# Shaping an antibody Fv against a 4Fe-4S ferredoxin-type protein

Our target was a 4Fe-4S ferredoxin-type domain-containing protein from a Deltaproteobacteria bacterium.

Target sequence (residues unprefixed): MLRKEILIFSERCCGCLLCELICSATNRNAFSPEEAFISVRPDPRGAYFTVQRKEGCKGCGRCVEACPTGALVFEEAA

Starting Fv (heavy chain H:, light chain L:, each numbered sequentially): VH: EVQLVESGGGLVRPGRSLRLSCTVSGFTFSDYSMSWVRQAPGKGLEWISFIRTKKKGGTKEYAASVKGRFTISRDDSKNIAYLQMNSLKTEDTAVYYCTREEKRRTGKYPHYLMDVWGQGTTVTVSS VL: DIQMTQSPSSLSASVGDRVTITCRTSQDILRFLAWYQQKPGKAPKLLIFDTSRLETGVPSRFSGSGSGTVFTLTISSLQPEDFAAYYCQQDLYWPTTFGQGTRLEIK

Structure prediction before any mutation:
Amino acid sequence: MLRKEILIFSERCCGCLLCELICSATNRNAFSPEEAFISVRPDPRGAYFTVQRKEGCKGCGRCVEACPTGALVFEEAA
Amino acid sequence: EVQLVESGGGLVRPGRSLRLSCTVSGFTFSDYSMSWVRQAPGKGLEWISFIRTKKKGGTKEYAASVKGRFTISRDDSKNIAYLQMNSLKTEDTAVYYCTREEKRRTGKYPHYLMDVWGQGTTVTVSS
Amino acid sequence: DIQMTQSPSSLSASVGDRVTITCRTSQDILRFLAWYQQKPGKAPKLLIFDTSRLETGVPSRFSGSGSGTVFTLTISSLQPEDFAAYYCQQDLYWPTTFGQGTRLEIK
């Protein structure tokens, strides 16, 4: 169980997919973004992205480290 | 001056109880999480319990070695944190420290840091 | 629980020596690693947090490095006041855990 919380601010996401890549490499032993425990999808209207953590995510935080824009941040758990 | 002062240690028989107190001064106690850390004679440090600020839900955590036997609590109006220790065992013999956990952020990374420690109070559990 | 293993468990060194203490973790803790110093009969004192950042008042001869599962504390030129026990701690996972300690003694 983590002492830190991962928060998502999808409005800050630039769509680079680094979070998916590092998550799958770290947790699935593969560079396979579709196997990651985090997903980034374009909004159908094209204005921004939707970022979501999937079931199975243990909260290792590598995605926060990789994120350049602050769409994924650590916060201290309540 | 920021201070933490533990009290309530002593010699007790196995199976008995003690309550430790940590009296704080020099800072706003209600803004800080607190931990208890113990050190058996000649041994290293073992974290044993944590209590969050009441503003953040007052949640408590315990090491497996003490869970179910020890209870951490706090009284913010008195500036005291407590550790109730029940069903004491000889392996609970240690110096018990209370610590303040300061939240500090470095870039993306929030930390809990045990930045202030008390002097410790000694608990000896022996037949 | 995250196991924290320090090496060496003890060492003897002379004033002026360079000393390196290693902390290995059983899981990746990113950079959530702190170092504490404890002199005999005293409470521990925070030295380093966030792997490499010195706490206020800590001399610059202390440095920290590492990431993931391997971390080091280095003292570049030992002083008499540095003979103490040193502990690493991870603060990413519950329970927060300490290394078993490294005793640094005068040779």

Every structure and outcome here was predicted by computer, and none was measured in an assay.

## 1. H:P110R and L:F32S

We begin with H:P110R in CDR-H3 and L:F32S in CDR-L1, which together left predicted binding about the same. Arginine kept proline's contacts with K4, F74 and E75 and added a salt bridge to E75. Serine traded the ring's contacts with K4 and F74 for a hydrogen bond to K4, while L:D91 lost its backbone bond to that lysine. Gains and losses may have cancelled, and the starting design remained the incumbent.

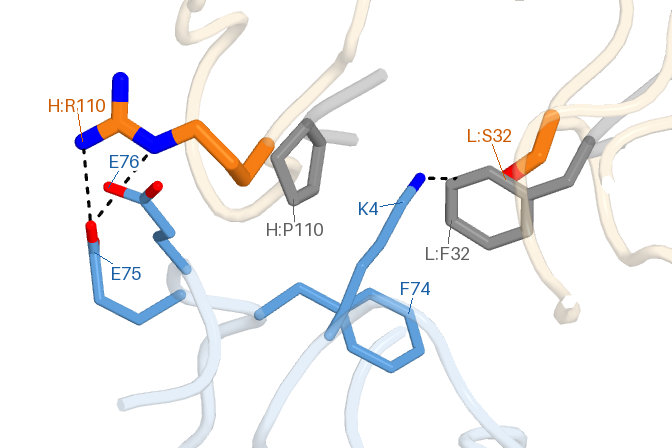
H:P110R and L:F32S near K4, F74, E75 and E76, with old side chains gray, new ones orange and target residues blue. Only one of the repeated predictions is pictured each time, with dashes for its possible hydrogen bonds; only those that persist from model to model count as bonds in the text.

## 2. H:R105V and H:P110I

With H:R105V and H:P110I, both in CDR-H3, the modelled interface improved. Valine gave up arginine's salt bridge to E75 and its bond to the F74 backbone. Isoleucine kept the backbone bond to K4 and spread its contacts from F74 and E75 to K4 and E76. That broader fit plausibly outweighed the lost charge pair, though neither swap was tested alone. This mutant became the incumbent.

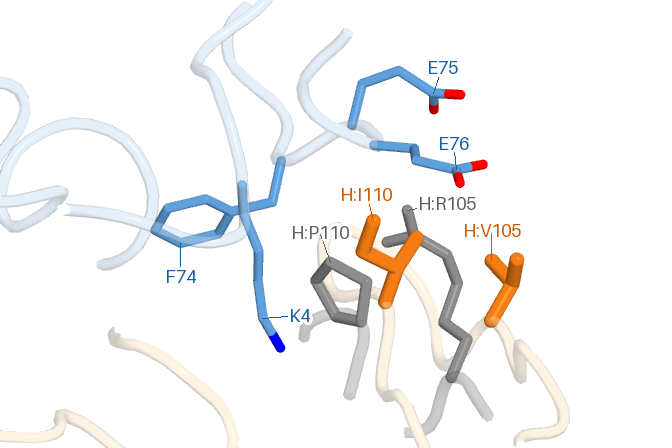
H:R105V and H:P110I beside K4, F74, E75 and E76.

## 3. L:D91Y and L:L92W

Two CDR-L3 swaps, L:D91Y and L:L92W, ranked far lower, with no reliable binding position predicted. The aspartate had held K4 by a salt bridge and a backbone hydrogen bond, while the leucine lay against L2 and K4 and paired backbones with R3. Bulky rings probably crowded this stretch, and tyrosine could not replace the charge.

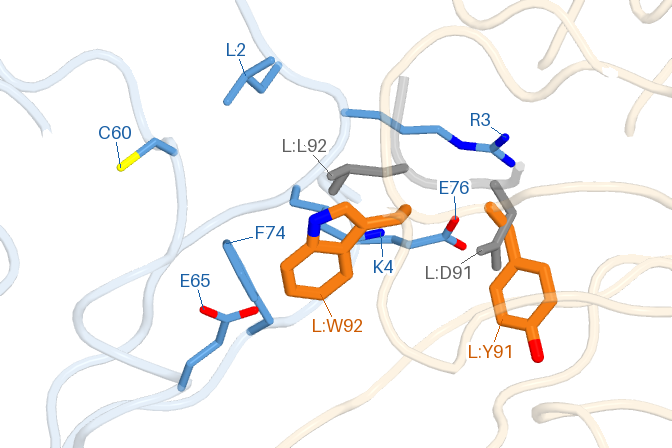
L:D91Y and L:L92W with target residues including L2, R3 and K4.

## 4. H:K103V and L:F32R

Predicted binding was far weaker for H:K103V in CDR-H3 combined with L:F32R. The lysine had formed salt bridges with E75 and E76, and the phenylalanine had rested against K4 and F74. The mutant could not be placed dependably, but a long, positive arginine beside K4 is a reasonable suspect.

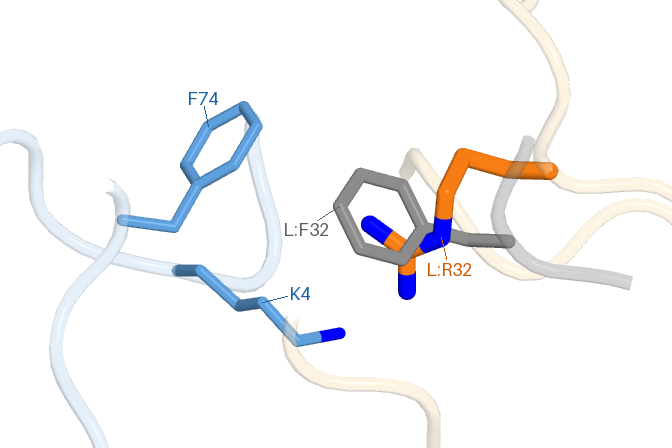
L:F32R next to K4 and F74.

## 5. L:L30G and L:F32Y

The CDR-L1 pair L:L30G and L:F32Y had a strongly negative predicted effect, leaving the complex uncertain. Leucine had covered G61, R62, E65 and F74, which glycine has no side chain to do. Tyrosine added a hydroxyl to the ring by K4 and F74, where there may have been no room for it.

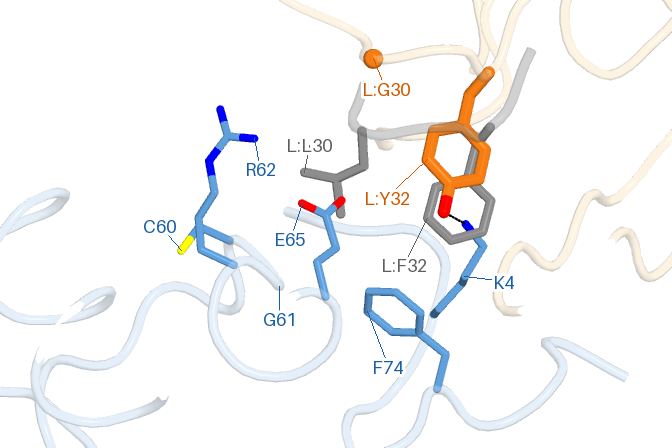
L:L30G and L:F32Y with target residues including K4, G61, R62, E65 and F74.

## 6. L:F32Y and L:D91G

Pairing L:F32Y with L:D91G also ranked far lower, and no trustworthy arrangement emerged. Both original residues had touched K4, and glycine removed the acid that balanced its charge. Tyrosine was common to this mutant and the last, but each time its partner could have explained the drop.

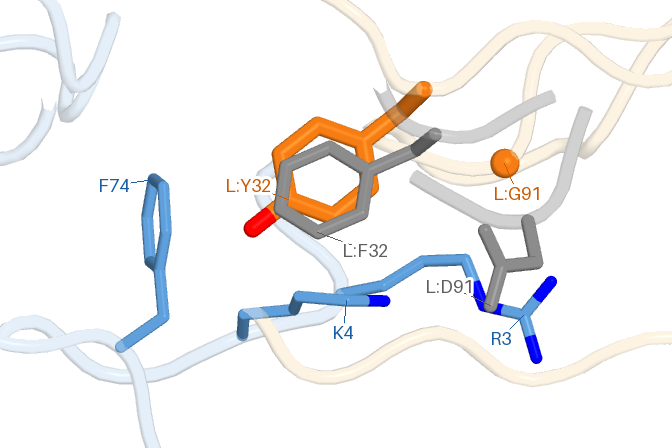
L:F32Y and L:D91G near R3, K4 and F74.

## 7. H:K103L and H:Y112E

The mutant carrying H:K103L and H:Y112E in CDR-H3 was expected to be a stronger binder. Leucine exchanged lysine's salt bridges to E75 and E76 for simple contact with E76. Where tyrosine had leaned on R3, K4 and E76, glutamate formed salt bridges with R3 and K4, despite sitting near the like-charged E76. Matching the target's basic N-terminus seems the likeliest gain, though the swaps came together. Both went into the new incumbent.

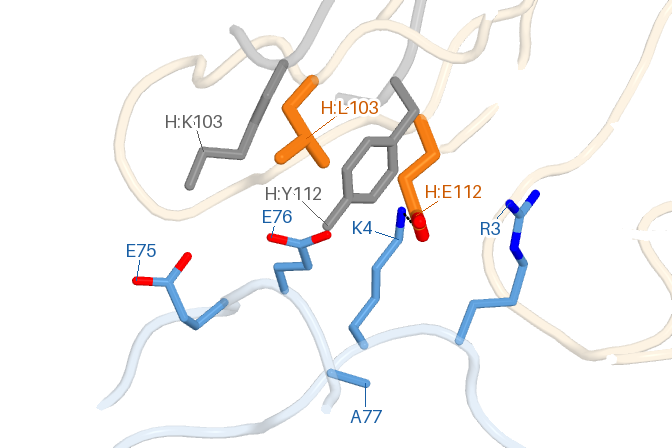
H:K103L and H:Y112E among R3, K4, E75, E76 and A77.

## 8. H:L103E and H:H111S

The modelled interface deteriorated with H:L103E and H:H111S, again in CDR-H3. Serine, like the histidine before it, only grazed K4. Glutamate, however, replaced leucine's contact with a negative charge close to E76. Repulsion is the natural reading, even though H:K56 gained a salt bridge to E76.

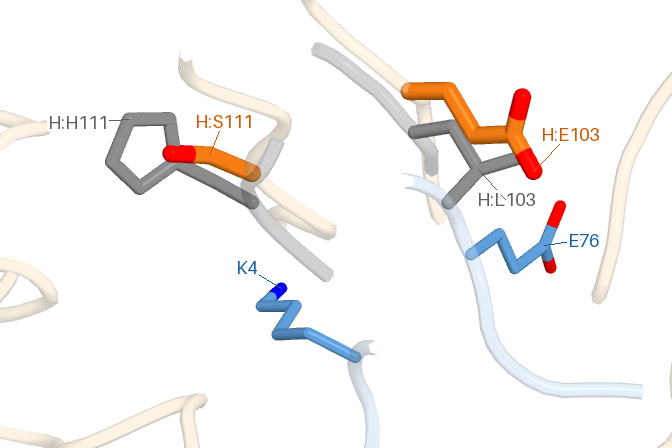
H:L103E and H:H111S with K4 and E76.

## 9. H:F50D and L:L92K

Next came H:F50D in CDR-H2 with L:L92K, and predicted binding was weaker. Lysine kept leucine's contacts with L2 and R3 and also reached the C60 backbone. H:50 hardly met R3 in either form, yet H:E101 lost its salt bridge to that arginine. The phenylalanine may have been supporting the residues around R3.

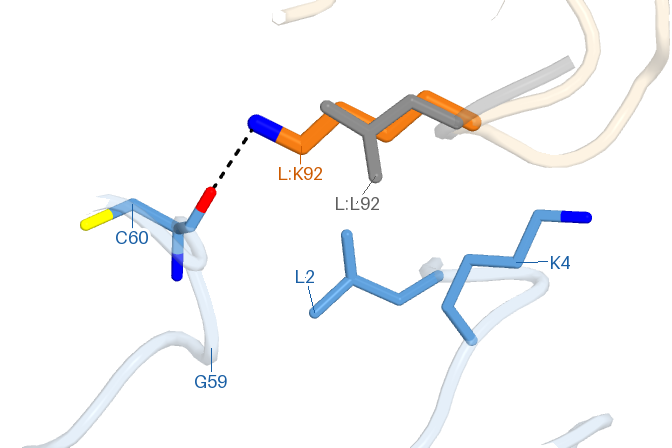
L:L92K beside L2, K4, G59 and C60.

## 10. H:K56W and H:T59F

In CDR-H2, H:K56W and H:T59F gave a mutant that ranked far lower and could not be positioned with confidence. Lysine had lain against E76, and threonine had only brushed A78. Large aromatics may suit this acidic tail poorly, but such light contacts do not explain so large a drop.

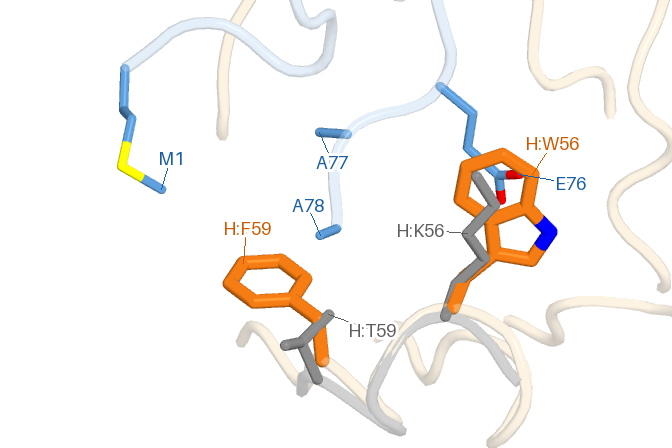
H:K56W and H:T59F laid onto the incumbent's pose, near M1, E76, A77 and A78.

## 11. H:S33L and H:L103E

For H:S33L in CDR-H1 together with H:L103E, the predicted effect was strongly negative, and the binding geometry was unresolved. Serine had sat at the fringe of E76, which H:L103 touched directly. Glutamate presumably repelled E76 again, and a bulkier H:33 may have added crowding.

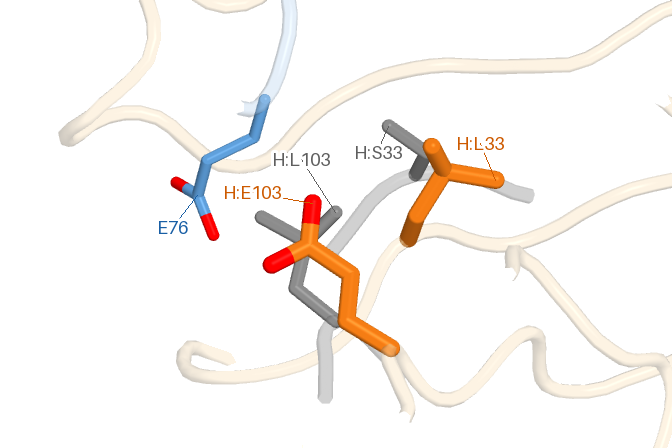
H:S33L and H:L103E around E76.

## 12. L:D91N and L:T96D

The CDR-L3 swaps L:D91N and L:T96D made for a far weaker expected binder, with no dependable model of the complex. Asparagine resembles aspartate in shape but cannot form its salt bridge to K4. An acid replacing the threonine against R3 looks complementary, yet it did not rescue the pair. Each replacement of L:D91 so far had removed the charge, which suggests that it mattered.

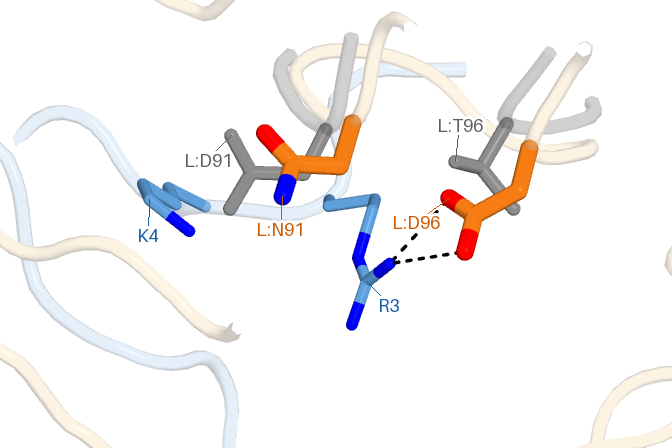
L:D91N and L:T96D with R3 and K4.

## 13. H:H111Y and L:W94Y

Two tyrosines, H:H111Y in CDR-H3 and L:W94Y in CDR-L3, sent the mutant far lower in rank, without a credible placement. Histidine had scarcely reached K4, whereas tryptophan had lain across M1 and R3 and bonded to M1 backbone to backbone. A smaller ring may have covered that surface less well, or H:Y111 may have disturbed its loop.

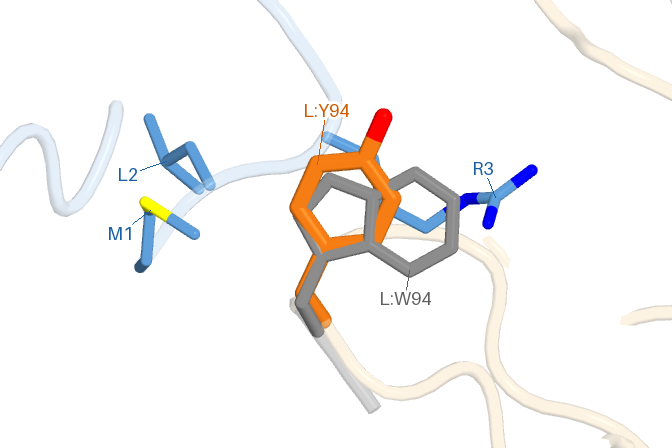
L:W94Y by M1, L2 and R3.

## 14. H:E112D and L:F32W

With H:E112D and L:F32W, predicted binding was far weaker and the docking uncertain. Aspartate kept the charge that had engaged R3 and K4, but with a shorter reach. Tryptophan enlarged the ring against K4 and F74. Notice the pattern at L:32: serine had been tolerated, while arginine, tyrosine and tryptophan all accompanied large drops, hinting at limited space.

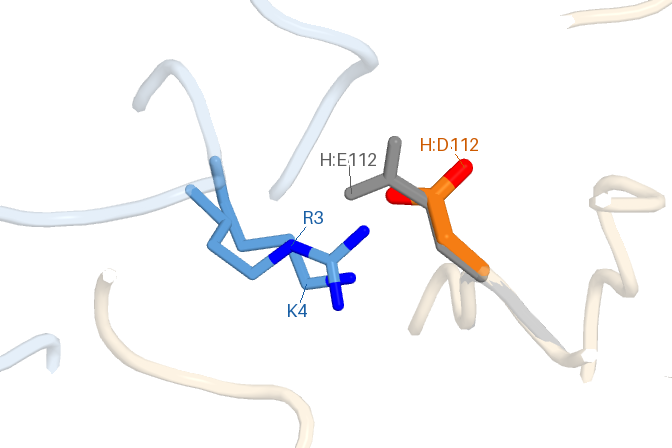
H:E112D laid onto the incumbent's pose, with R3 and K4.

## 15. H:V105K and L:D28H

The combination of H:V105K with L:D28H in CDR-L1 ranked higher. Valine had made no lasting contact, and lysine restored the E75 salt bridge that arginine once supplied. Histidine gave up aspartate's salt bridge to R62 but still rested against it, while L:L30 gained contact with E65 and L:L92 with F74. The recovered charge pair and closer light-chain fit may both have helped. This mutant took over as incumbent.

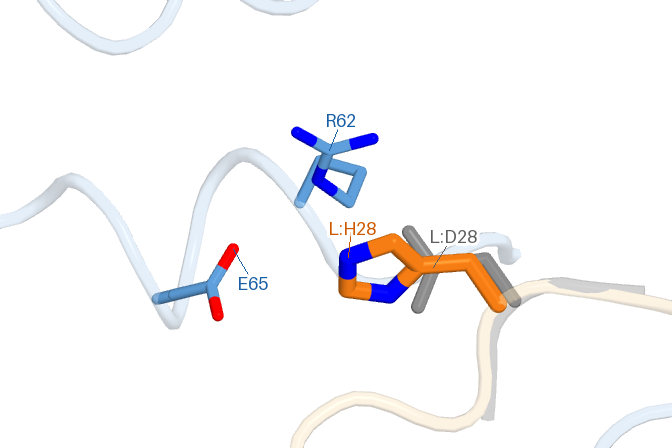
L:D28H near R62 and E65.

## 16. H:F50M and H:Y109F

Combining H:F50M with H:Y109F in CDR-H3 had a negative predicted effect. Phenylalanine at H:109 kept tyrosine's contact with F74 and added V64 and E65, but neighbouring H:I110 lost F74. Methionine lost even the faint contact with R3. A wider footprint at one position evidently did not guarantee a better modelled interface, and either swap could have been responsible.

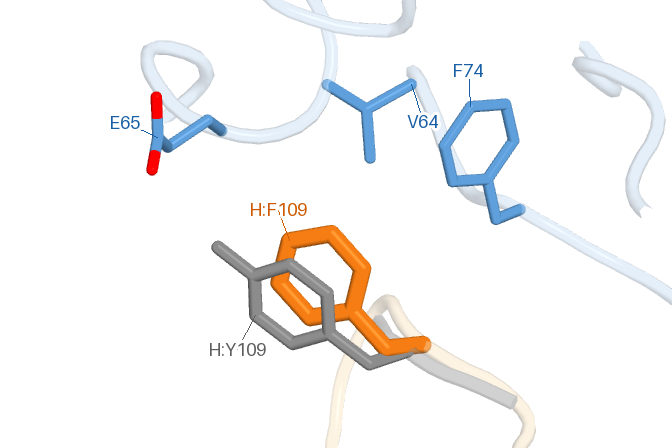
H:Y109F against V64, E65 and F74.

## 17. H:L103N and L:T96R

The modelled interface deteriorated after H:L103N and L:T96R. Asparagine turned leucine's contact with E76 into a hydrogen bond. Arginine touched R3 as threonine had, but brought a like charge up to it, and R3 switched its salt bridge from H:E101 to L:D91. Repulsion there probably unsettled the charge network.

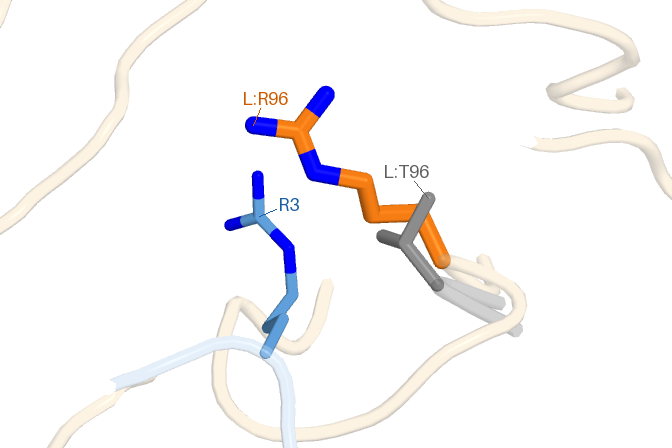
L:T96R beside R3.

## 18. H:F50L and L:L92I

The mutant with H:F50L and L:L92I was expected to be a weaker binder. Isoleucine retained the L2 contact and the backbone bond with R3 but lost F74, perhaps because it branches closer to the backbone. H:50 remained marginal to R3, yet nearby H:R52 lost its salt bridge to E76 and its bond to the A77 backbone. Again, H:F50 may have had an indirect, supporting role.

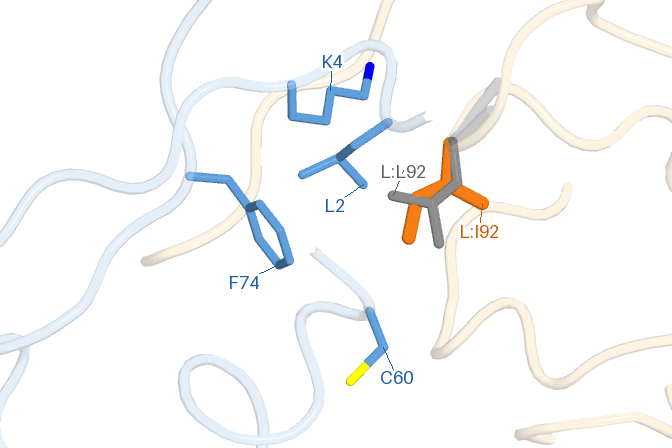
L:L92I with L2, K4, C60 and F74.

## What the predictions favor

The best design was mutant 15, which differed from the start by H:K103L, H:R105K, H:P110I, H:Y112E and L:D28H. It ranked far higher than the starting Fv, and its predicted interface was moderately confident.

Final sequence: VH: EVQLVESGGGLVRPGRSLRLSCTVSGFTFSDYSMSWVRQAPGKGLEWISFIRTKKKGGTKEYAASVKGRFTISRDDSKNIAYLQMNSLKTEDTAVYYCTREELRKTGKYIHELMDVWGQGTTVTVSS VL: DIQMTQSPSSLSASVGDRVTITCRTSQHILRFLAWYQQKPGKAPKLLIFDTSRLETGVPSRFSGSGSGTVFTLTISSLQPEDFAAYYCQQDLYWPTTFGQGTRLEIK

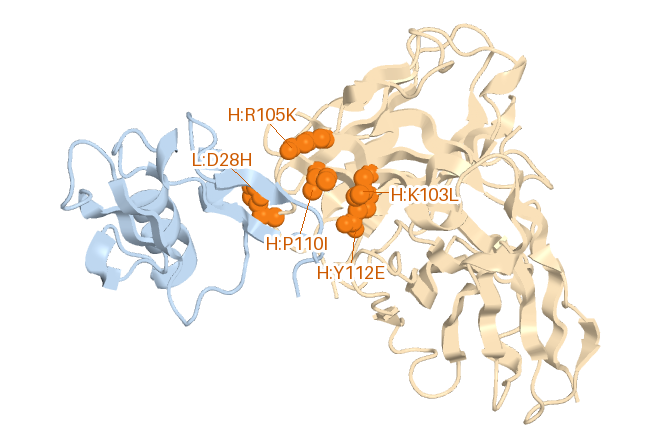
The final complex, with the target pale blue, the binder pale orange and side chains changed from the start as orange spheres.

So what did this target want? Since swaps came in pairs, each preference is an inference. At the basic N-terminus, the predictions favored acids: H:E101 and H:E112 for R3, and L:D91 for K4. Alongside them, L:L92, L:Y93 and L:W94 covered M1 and L2, with backbone hydrogen bonds securing the segment.

Around F74, they favored well-fitted nonpolar and aromatic side chains at H:Y109, H:I110, L:L30 and L:F32, with H:K108 bonding to the backbone of V64, E65 and C67. At the acidic tail, they favored positive partners, H:K105 for E75 and H:R52 for E76, with neutral H:L103 alongside.

The predictions argued against like charges at H:103 or L:96, removing the acid at L:91, enlarging L:32 and putting bulky aromatics at H:56 and H:59. They also favored leaving L:L92 and H:F50 alone, even though the latter hardly reached the target.